How does a binder grip a surface that is both positively charged and oily? This site on a bacterial YafQ family toxin, from a type II toxin-antitoxin system, sets lysine-rich helices beside a strand, with aromatic and aliphatic side chains among the charges. The binder is a 117-residue nanobody. All structures and outcomes here are computed predictions, and none was measured.

Target sequence: MLEIFYTNQFKKDFKKAKKQGKNLEKLKEVLVLLQEQQTLPPKYKDHALTGNYIGTRECHIEPDWLLIYKIDGDKLILTLARIGSHSELFR

Starting nanobody: EVQLVESGGGLVQPGGSLTLSCAASGFSDGIFMMAWYRQAPGKKRELVAYILDEDFAAYMKSVKGRFTISRDNAKNSVYLQMNSLRAEDTAVYYCAAETEYSDGTYWGQGTLVTVSS

Folding the sequences together gives this model.
């Protein structure tokens, strides 16, 4: 299982998601798959990001609930960068 | 000063149970995550389980269904209930915590769990 790191911004995003009543079980399902280095099922629409998020990936926990993350295969580290709606993450 | 103090390790027969405890003190910013890691002789330290709040916990595959992590935020404590123990669970178990606003991980001294006949 990959070690997991949280950015300070992810910690803020997570608290906001809890206050919004987001289904945290859906997030846990994705994190378990990522930490076990499993390929995400197609429904998560996982893909690489470019521009300001180059080197990270994005997946859709729900259609407008996105997780931005990075896997460092050399260090076996999963970094959680952001979580939120498209407008919250890309404004 | 931040301190994490583990307890509850010991010698147990295969199929047995243990409860590990970890008490945290000195955290001024609140605790975002608490976790248990383990390190067997000659192996890399591995994340066993973590908990972000009472309802958001995750486990490594080999311990899921046998181990339960829980957290008491009033006491700043984390627990690991280990059931159906196997020889491969033998390791030094470490408590770890991250604060709300720090990038660093704080570590306890470790408690030894030995599963042997």
């Amino acid at each position: 299982m990959l070690e997991i790191f949280y950015t300070n911004q992810f910690k803020k995003d997570f608290k906001k998601a809890k206050k919004q009543g987001k289904n945290l079980e859906k997030l846990k399902e994705v994190l378990v798959l990522l930490q076990e280095q499993q390929t995400l099922p197609p429904k998560y629409k996982d893909h690489a990001l470019t521009g300001n998020y180059i080197g990270t990936r994005e997946c859709h926990i729900e259609p407008d609930w996105l997780l931005i993350y990075k896997i460092d295969g050399d260090k076996l580290i999963l970094t959680l960068a952001r979580i939120g709606s498209h407008s919250e993450l890309f404004r | 000063e931040v301190q994490l103090v583990e307890s509850g390790g010991g010698l147990v027969q295969p199929g047995g149970s243990l409860t590990l405890s970890c008490a945290a003190s000195g955290f001024s910013d609140g605790i975002f995550m608490m976790a248990w890691y383990r390190q067997a002789p000659g192996k890399k330290r591995e994340l066993v389980a973590y908990i972000l709040d009472e309802d958001f916990a995750a486990y490594m595959k080999s311990v899921k269904g046998r181990f339960t992590i829980s957290r008491d935020n009033a006491k700043n404590s984390v627990y690991l209930q280990m059931n159906s123990l196997r020889a491969e669970d033998t390791a030094v178990y470490y408590c770890a915590a991250e604060t709300e606003y720090s990038d660093g991980t704080y570590w306890g001294q470790g408690t030894l769990v030995t599963v042997s006949s």

Residues are numbered sequentially along each chain, not by an antibody scheme. Every mutation is in the binder and is made on the running best.

## Variant 1: position 58

Had the binder carried alanine 58 to valine, would it hold the target more firmly?

Prediction: Yes, far more firmly, and this becomes the running best. In CDR2, Ala58 grazes the target's Val32, while valine brushes Gln35 too. A larger nonpolar group may fit better against this helix, though such light contacts hardly explain so large a gain.

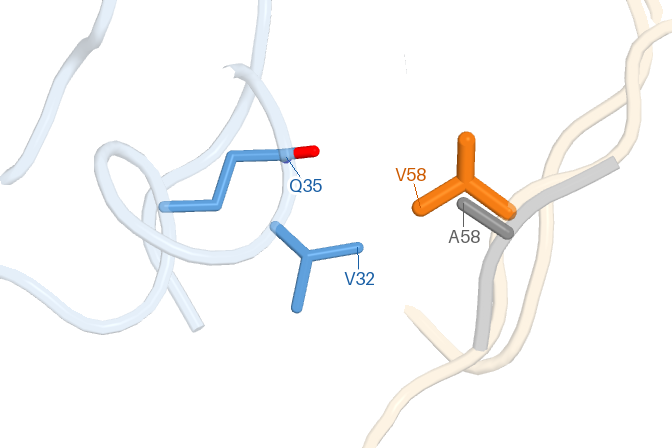
Alanine 58 to valine, with the old side chain gray, the new one orange, and target Val32 and Gln35 blue. Each close-up shows one of several predicted models, with close polar atoms joined by dashes; some don't hold up in repeat predictions, and the text doesn't count them.

## Variant 2: positions 50 and 58

What do tyrosine 50 to phenylalanine and valine 58 to isoleucine do to binding?

Prediction: Nothing notable, and neither is kept. Without its hydroxyl, residue 50 still rests on target Ile4 but loses its packing and hydrogen bond with Gln35. Ile58 reaches target Lys28 and Leu31, so a loss and a gain may cancel.

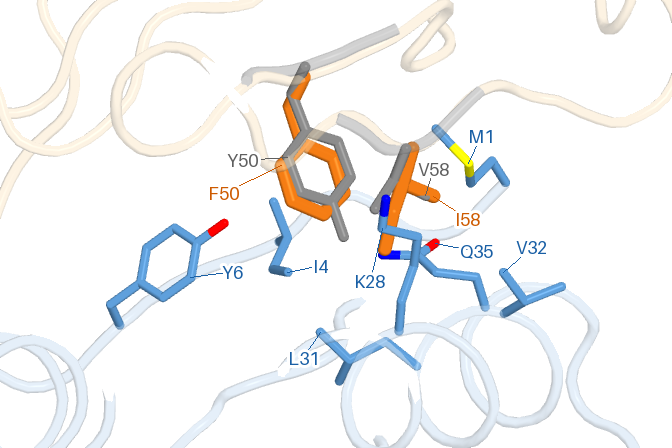
Tyrosine 50 to phenylalanine and valine 58 to isoleucine, near target Ile4, Lys28, Leu31 and Gln35.

## Variant 3: positions 58 and 101

Does a variant with valine 58 to aspartate and tyrosine 101 to arginine bind better or worse than the running best?

Prediction: Worse, so both are dropped. Asp58 lies against target Lys28 without forming a salt bridge. In CDR3, Arg101 skims target Asn8 and Lys11, giving up tyrosine's hydrogen bond to Lys15. Hydrogen bonds appear elsewhere, but packing on target Met1, Ile4 and Tyr6 diminishes. Either new charge could be responsible.

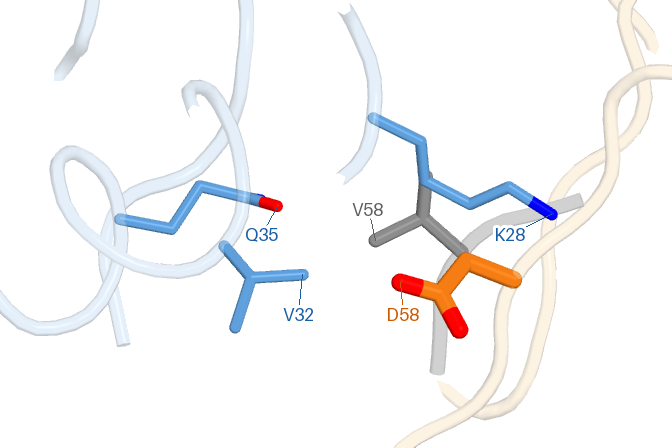
Valine 58 to aspartate, with target Lys28, Val32 and Gln35.

## Variant 4: positions 54 and 100

Would glutamate 54 to aspartate and glutamate 100 to methionine give a firmer hold?

Prediction: Yes, and both join the running best. Glu54 has no lasting contact, whereas Asp54 forms a salt bridge with target Lys18. Met100 gives up glutamate's bridge to target Lys15 but lies along Lys11 and Lys15, its backbone hydrogen bonding to Lys11. The binder's Asp53 now pairs with Lys15. Lysine offers a hydrocarbon stem as well as a charged tip, and this arrangement plausibly serves both, though neither mutation can be credited alone.

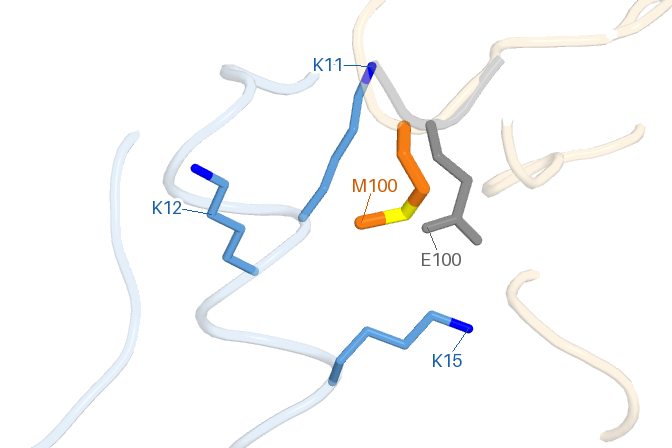
Glutamate 100 to methionine, with target Lys11, Lys12 and Lys15.

## Variant 5: positions 59 and 100

How do tyrosine 59 to phenylalanine and methionine 100 to tyrosine affect binding?

Prediction: They weaken it greatly and are discarded. Either ring at 59 only grazes target Met1. Tyr100 still meets target Lys11 and Lys15 but loses the backbone hydrogen bond. The binder's Asp53 also loses its bridge to Lys15, although Asp103 gains a hydrogen bond to target Asn8. The bulky ring at 100 seems the likelier cause, but it is not tested alone.

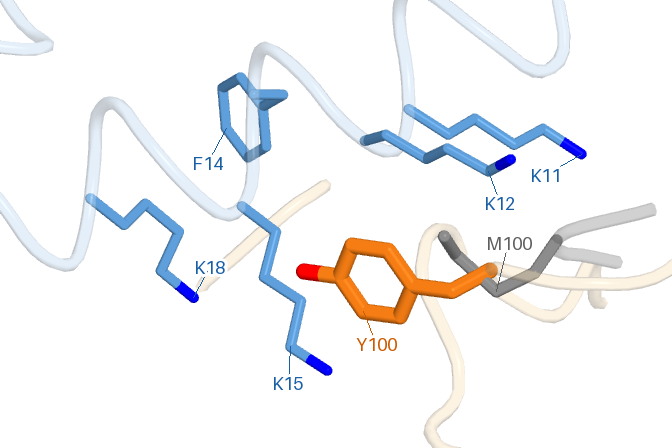
Methionine 100 to tyrosine, with target Lys11, Lys12, Phe14, Lys15 and Lys18.

## Variant 6: positions 56 and 98

Is binding better or worse with phenylalanine 56 to leucine and glutamate 98 to valine?

Prediction: About the same, so the running best stands. In CDR2, Phe56 spans target Phe14, Leu24, Leu27, Lys28 and Leu31, while leucine retains only Leu27 and Lys28. Val98 loses glutamate's salt bridge to target Lys11, and the binder's Tyr37 gains a hydrogen bond to target Glu3. The thinner contacts cost surprisingly little.

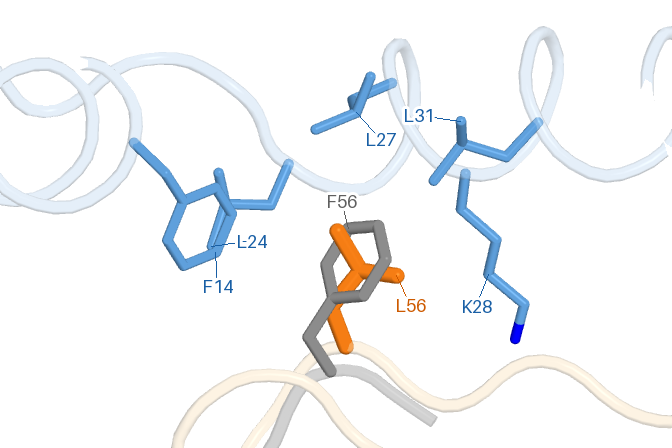
Phenylalanine 56 to leucine, with target Phe14, Leu24, Leu27, Lys28 and Leu31.

## Variant 7: positions 33 and 56

With methionine 33 to glutamate and phenylalanine 56 to leucine, would the binder hold on more firmly?

Prediction: No, far less firmly, and the pair is rejected. The binder cannot be placed reliably, so its new contacts are unknown. In the running best, Met33 of CDR1 rests on target Tyr6. Since Leu56 is tolerated in variant 6, suspicion falls on burying a carboxylate beside that ring.

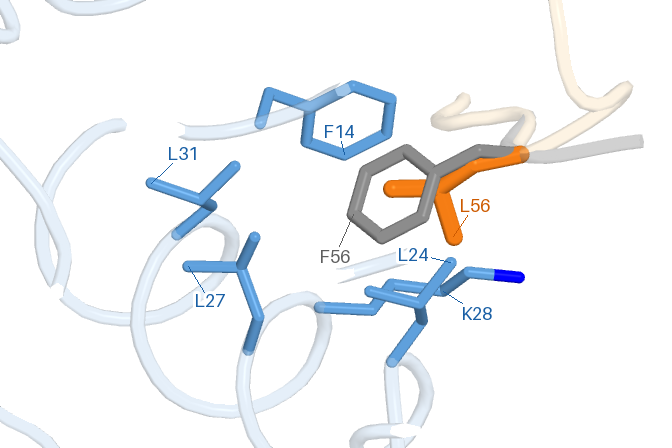
Phenylalanine 56 to leucine, overlaid on the earlier design's pose, with target Phe14, Leu24, Leu27, Lys28 and Leu31.

## Variant 8: position 101

What does tyrosine 101 to threonine do to binding?

Prediction: Binding holds steady, and tyrosine stays. Its ring only skims target Asn8, Lys11 and Lys12. Threonine makes a backbone hydrogen bond to Asn8, while the binder's Glu98 stops packing against Lys11. The ring appears to contribute little here.

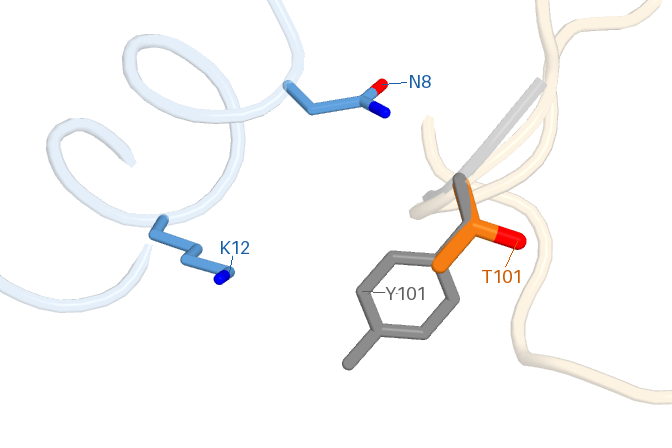
Tyrosine 101 to threonine, with target Asn8 and Lys12.

## Variant 9: position 50

Suppose I order the tyrosine 50 to tryptophan variant. Does it bind better or worse than the running best?

Prediction: Worse, so Tyr50 remains. Tryptophan keeps the contacts with target Ile4 and Gln35, hydrogen bond included, and adds Leu31. However, the binder's Leu52 loses target Tyr6, and target Lys18 loses packing from Asp53 and a salt bridge from Asp55. The larger ring may push the rest of CDR2 out of position.

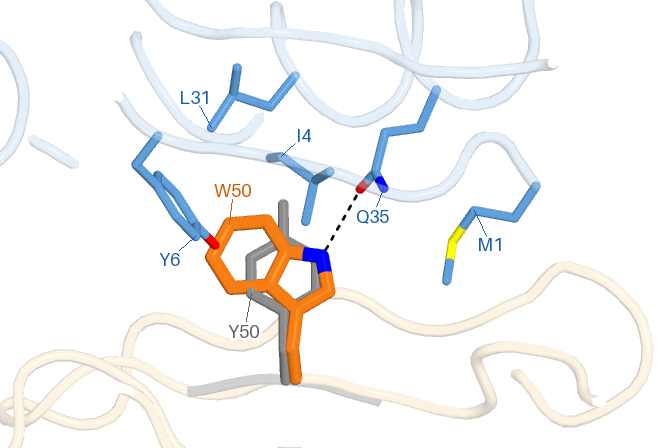
Tyrosine 50 to tryptophan, with target Met1, Ile4, Tyr6, Leu31 and Gln35.

## Variant 10: position 100

Would methionine 100 to leucine tighten the hold?

Prediction: No, it loosens it, and methionine is retained. Leucine still touches target Lys11 but loses the backbone hydrogen bond and the contact with Lys15. A new hydrogen bond from the binder's Asp103 to target Asn8 does not make up the difference. Methionine's longer, unbranched chain probably follows the lysine stems better.

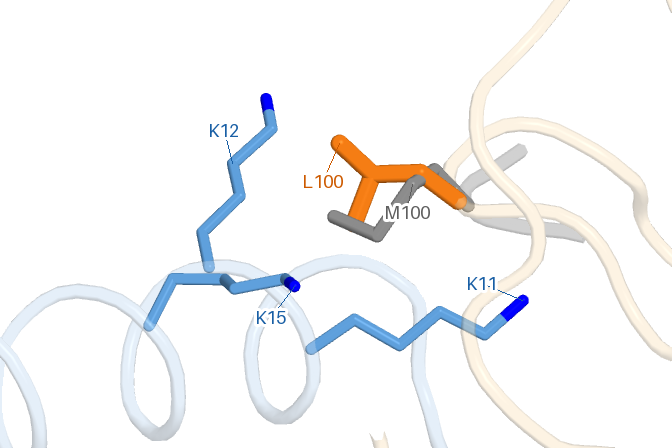
Methionine 100 to leucine, with target Lys11, Lys12 and Lys15.

## Variant 11: positions 33 and 52

What happens to binding with methionine 33 to alanine and leucine 52 to isoleucine?

Prediction: It strengthens, making this the running best. Residue 33 still meets target Tyr6, and residue 52 still meets Tyr6 and Phe14. Elsewhere, the binder's Phe32 gains target Lys15 and its Leu47 gains Glu3 and Ile4, while Asp53 stops packing against Lys18. Less bulk around Tyr6 may let the binder settle closer, but the mutations' effects cannot be separated.

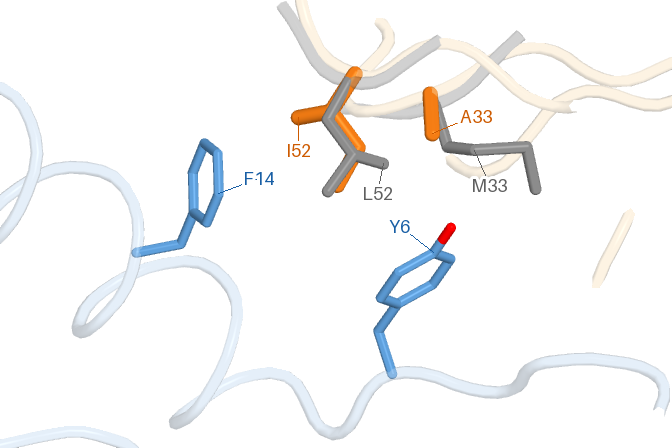
Leucine 52 to isoleucine and methionine 33 to alanine, with target Tyr6 and Phe14.

## Variant 12: position 98

I'm considering the glutamate 98 to methionine variant. Does it bind the target better or worse than the running best?

Prediction: Worse, and it is not kept. Methionine stays against target Tyr6 but loses glutamate's packing and salt bridge with Lys11. The binder's Phe32 and Asp53 also lose interactions with target Lys15, and Met100 no longer packs against Lys11. Because variant 6 loses the same bridge without evident cost, this wider disturbance is the more plausible cause.

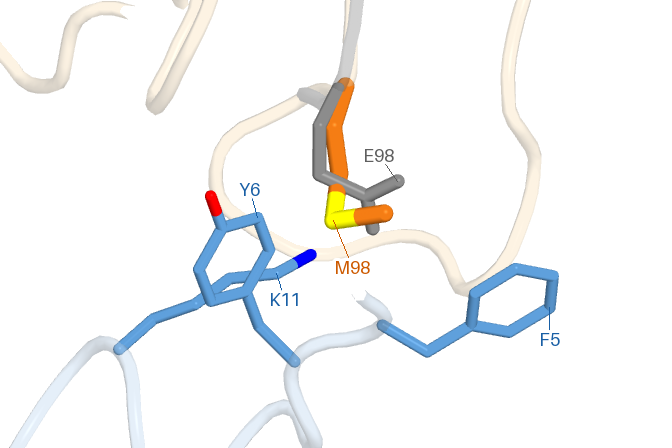
Glutamate 98 to methionine, with target Phe5, Tyr6 and Lys11.

## Variant 13: position 101

With Ala33 and Ile52 in place, would tyrosine 101 to threonine give a firmer hold?

Prediction: No, about as firm as before, and the running best is unchanged. Glancing contacts with target Asn8 and Lys11 again give way to a backbone hydrogen bond to Asn8, apparently an even exchange.

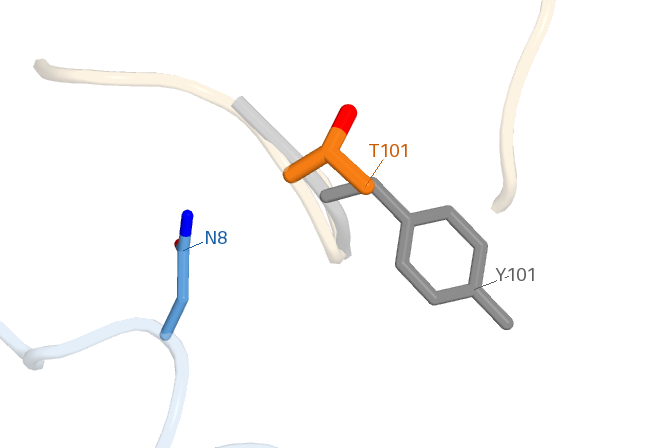
Tyrosine 101 to threonine, beside target Asn8.

## Variant 14: position 98

What does glutamate 98 to valine do on its own?

Prediction: Nothing notable, so glutamate stays. Like methionine, valine keeps target Tyr6 and loses Lys11, but here the neighboring contacts survive. This suggests that the salt bridge is dispensable when the replacement is compact.

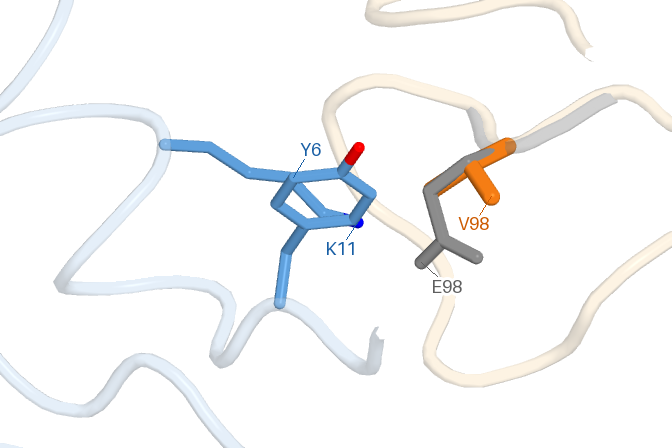
Glutamate 98 to valine, with target Tyr6 and Lys11.

## Variant 15: positions 56 and 101

If I combine phenylalanine 56 to leucine with tyrosine 101 to threonine, is binding better or worse?

Prediction: Neither, and the pair is set aside. Leu56 keeps target Leu27, Lys28 and Leu31 but misses Phe14 and Leu24, while residue 101 remains peripheral. The binder's Asp54 gains a bridge to target Lys18, and Ser102 a hydrogen bond to Lys11. These may offset the lost packing, which includes Phe32 on target Lys15 and Glu98 on Lys11.

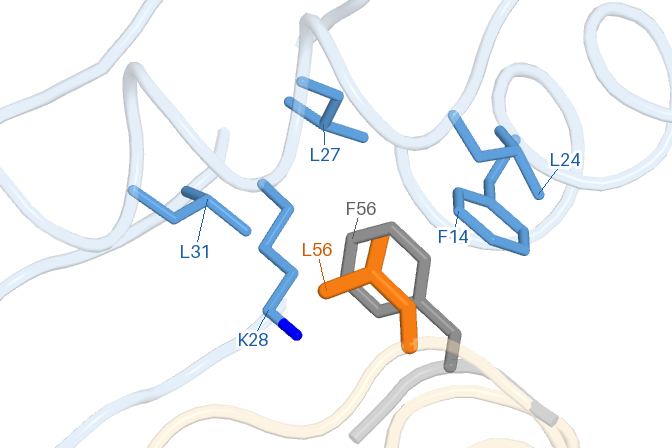
Phenylalanine 56 to leucine, among target Phe14, Leu24, Leu27, Lys28 and Leu31.

## Variant 16: positions 28 and 56

Had the binder carried serine 28 to threonine and phenylalanine 56 to leucine, would it hold more firmly?

Prediction: No, about as firmly, and neither is carried forward. Binder residue 28, in CDR1, makes no lasting contact in either form. Leu56 again misses target Phe14 and Leu24. The binder's Phe32 loses target Lys15 while Asp54 gains a bridge to Lys18, which may compensate.

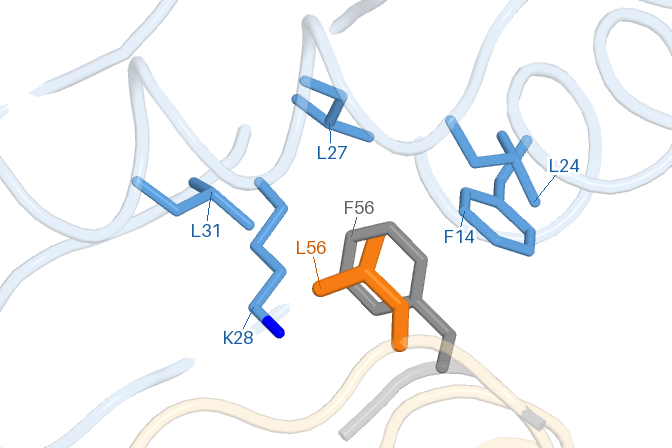
Phenylalanine 56 to leucine, facing target Phe14, Leu24, Leu27, Lys28 and Leu31.

## What does this target want from a binder?

The best design overall is variant 11, predicted to bind far better than the start. It carries methionine 33 to alanine, leucine 52 to isoleucine, glutamate 54 to aspartate, alanine 58 to valine and glutamate 100 to methionine.

Final sequence: EVQLVESGGGLVQPGGSLTLSCAASGFSDGIFAMAWYRQAPGKKRELVAYIIDDDFAVYMKSVKGRFTISRDNAKNSVYLQMNSLRAEDTAVYYCAAETMYSDGTYWGQGTLVTVSS

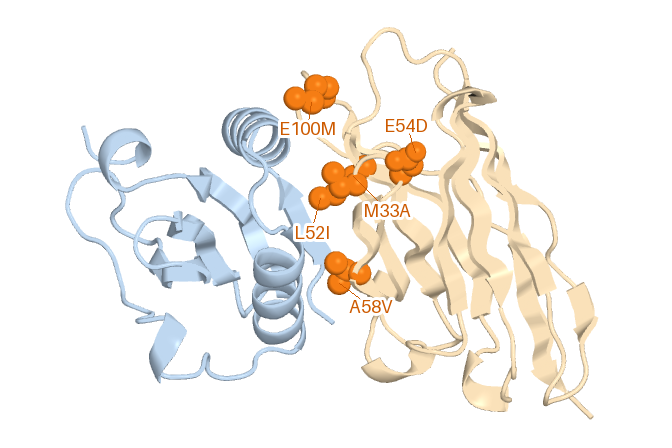
The final complex, with the target pale blue, the binder pale orange and side chains that differ from the start as orange spheres.

The predictions favor a nonpolar center, with the binder's Phe32, Ala33 and Ile52 covering the patch around target Tyr6 and Phe14. Phe56 covers the helical leucines, although leucine there is tolerated in several pairings. Valine at 58 gives the clearest single gain, and Tyr50 links target Ile4 and Gln35. Framework residues Tyr37, Leu47 and Met60 rest on the target's N-terminal stretch, where Arg45 pairs with Glu3, but these positions are untested.

Around the target's lysines, the predictions favor acids for the tips and flexible packing for the stems. The binder's Asp53 and Asp55 supply salt bridges in the final model, whereas the one from Asp54 comes and goes. Met100 lies across target Lys11, Lys12 and Lys15, and the backbones of Thr99 and Ser102 hydrogen bond to Lys11. Position 98 accepts glutamate or valine, and 101 tyrosine or threonine.

The predictions disfavor tryptophan at 50, methionine at 98 and leucine at 100. Glutamate at 33, aspartate at 58, tyrosine at 100 and arginine at 101 are suspect too, though each appears only alongside another mutation. On this surface, a side chain's effect on its neighbors seems to matter as much as its own contacts.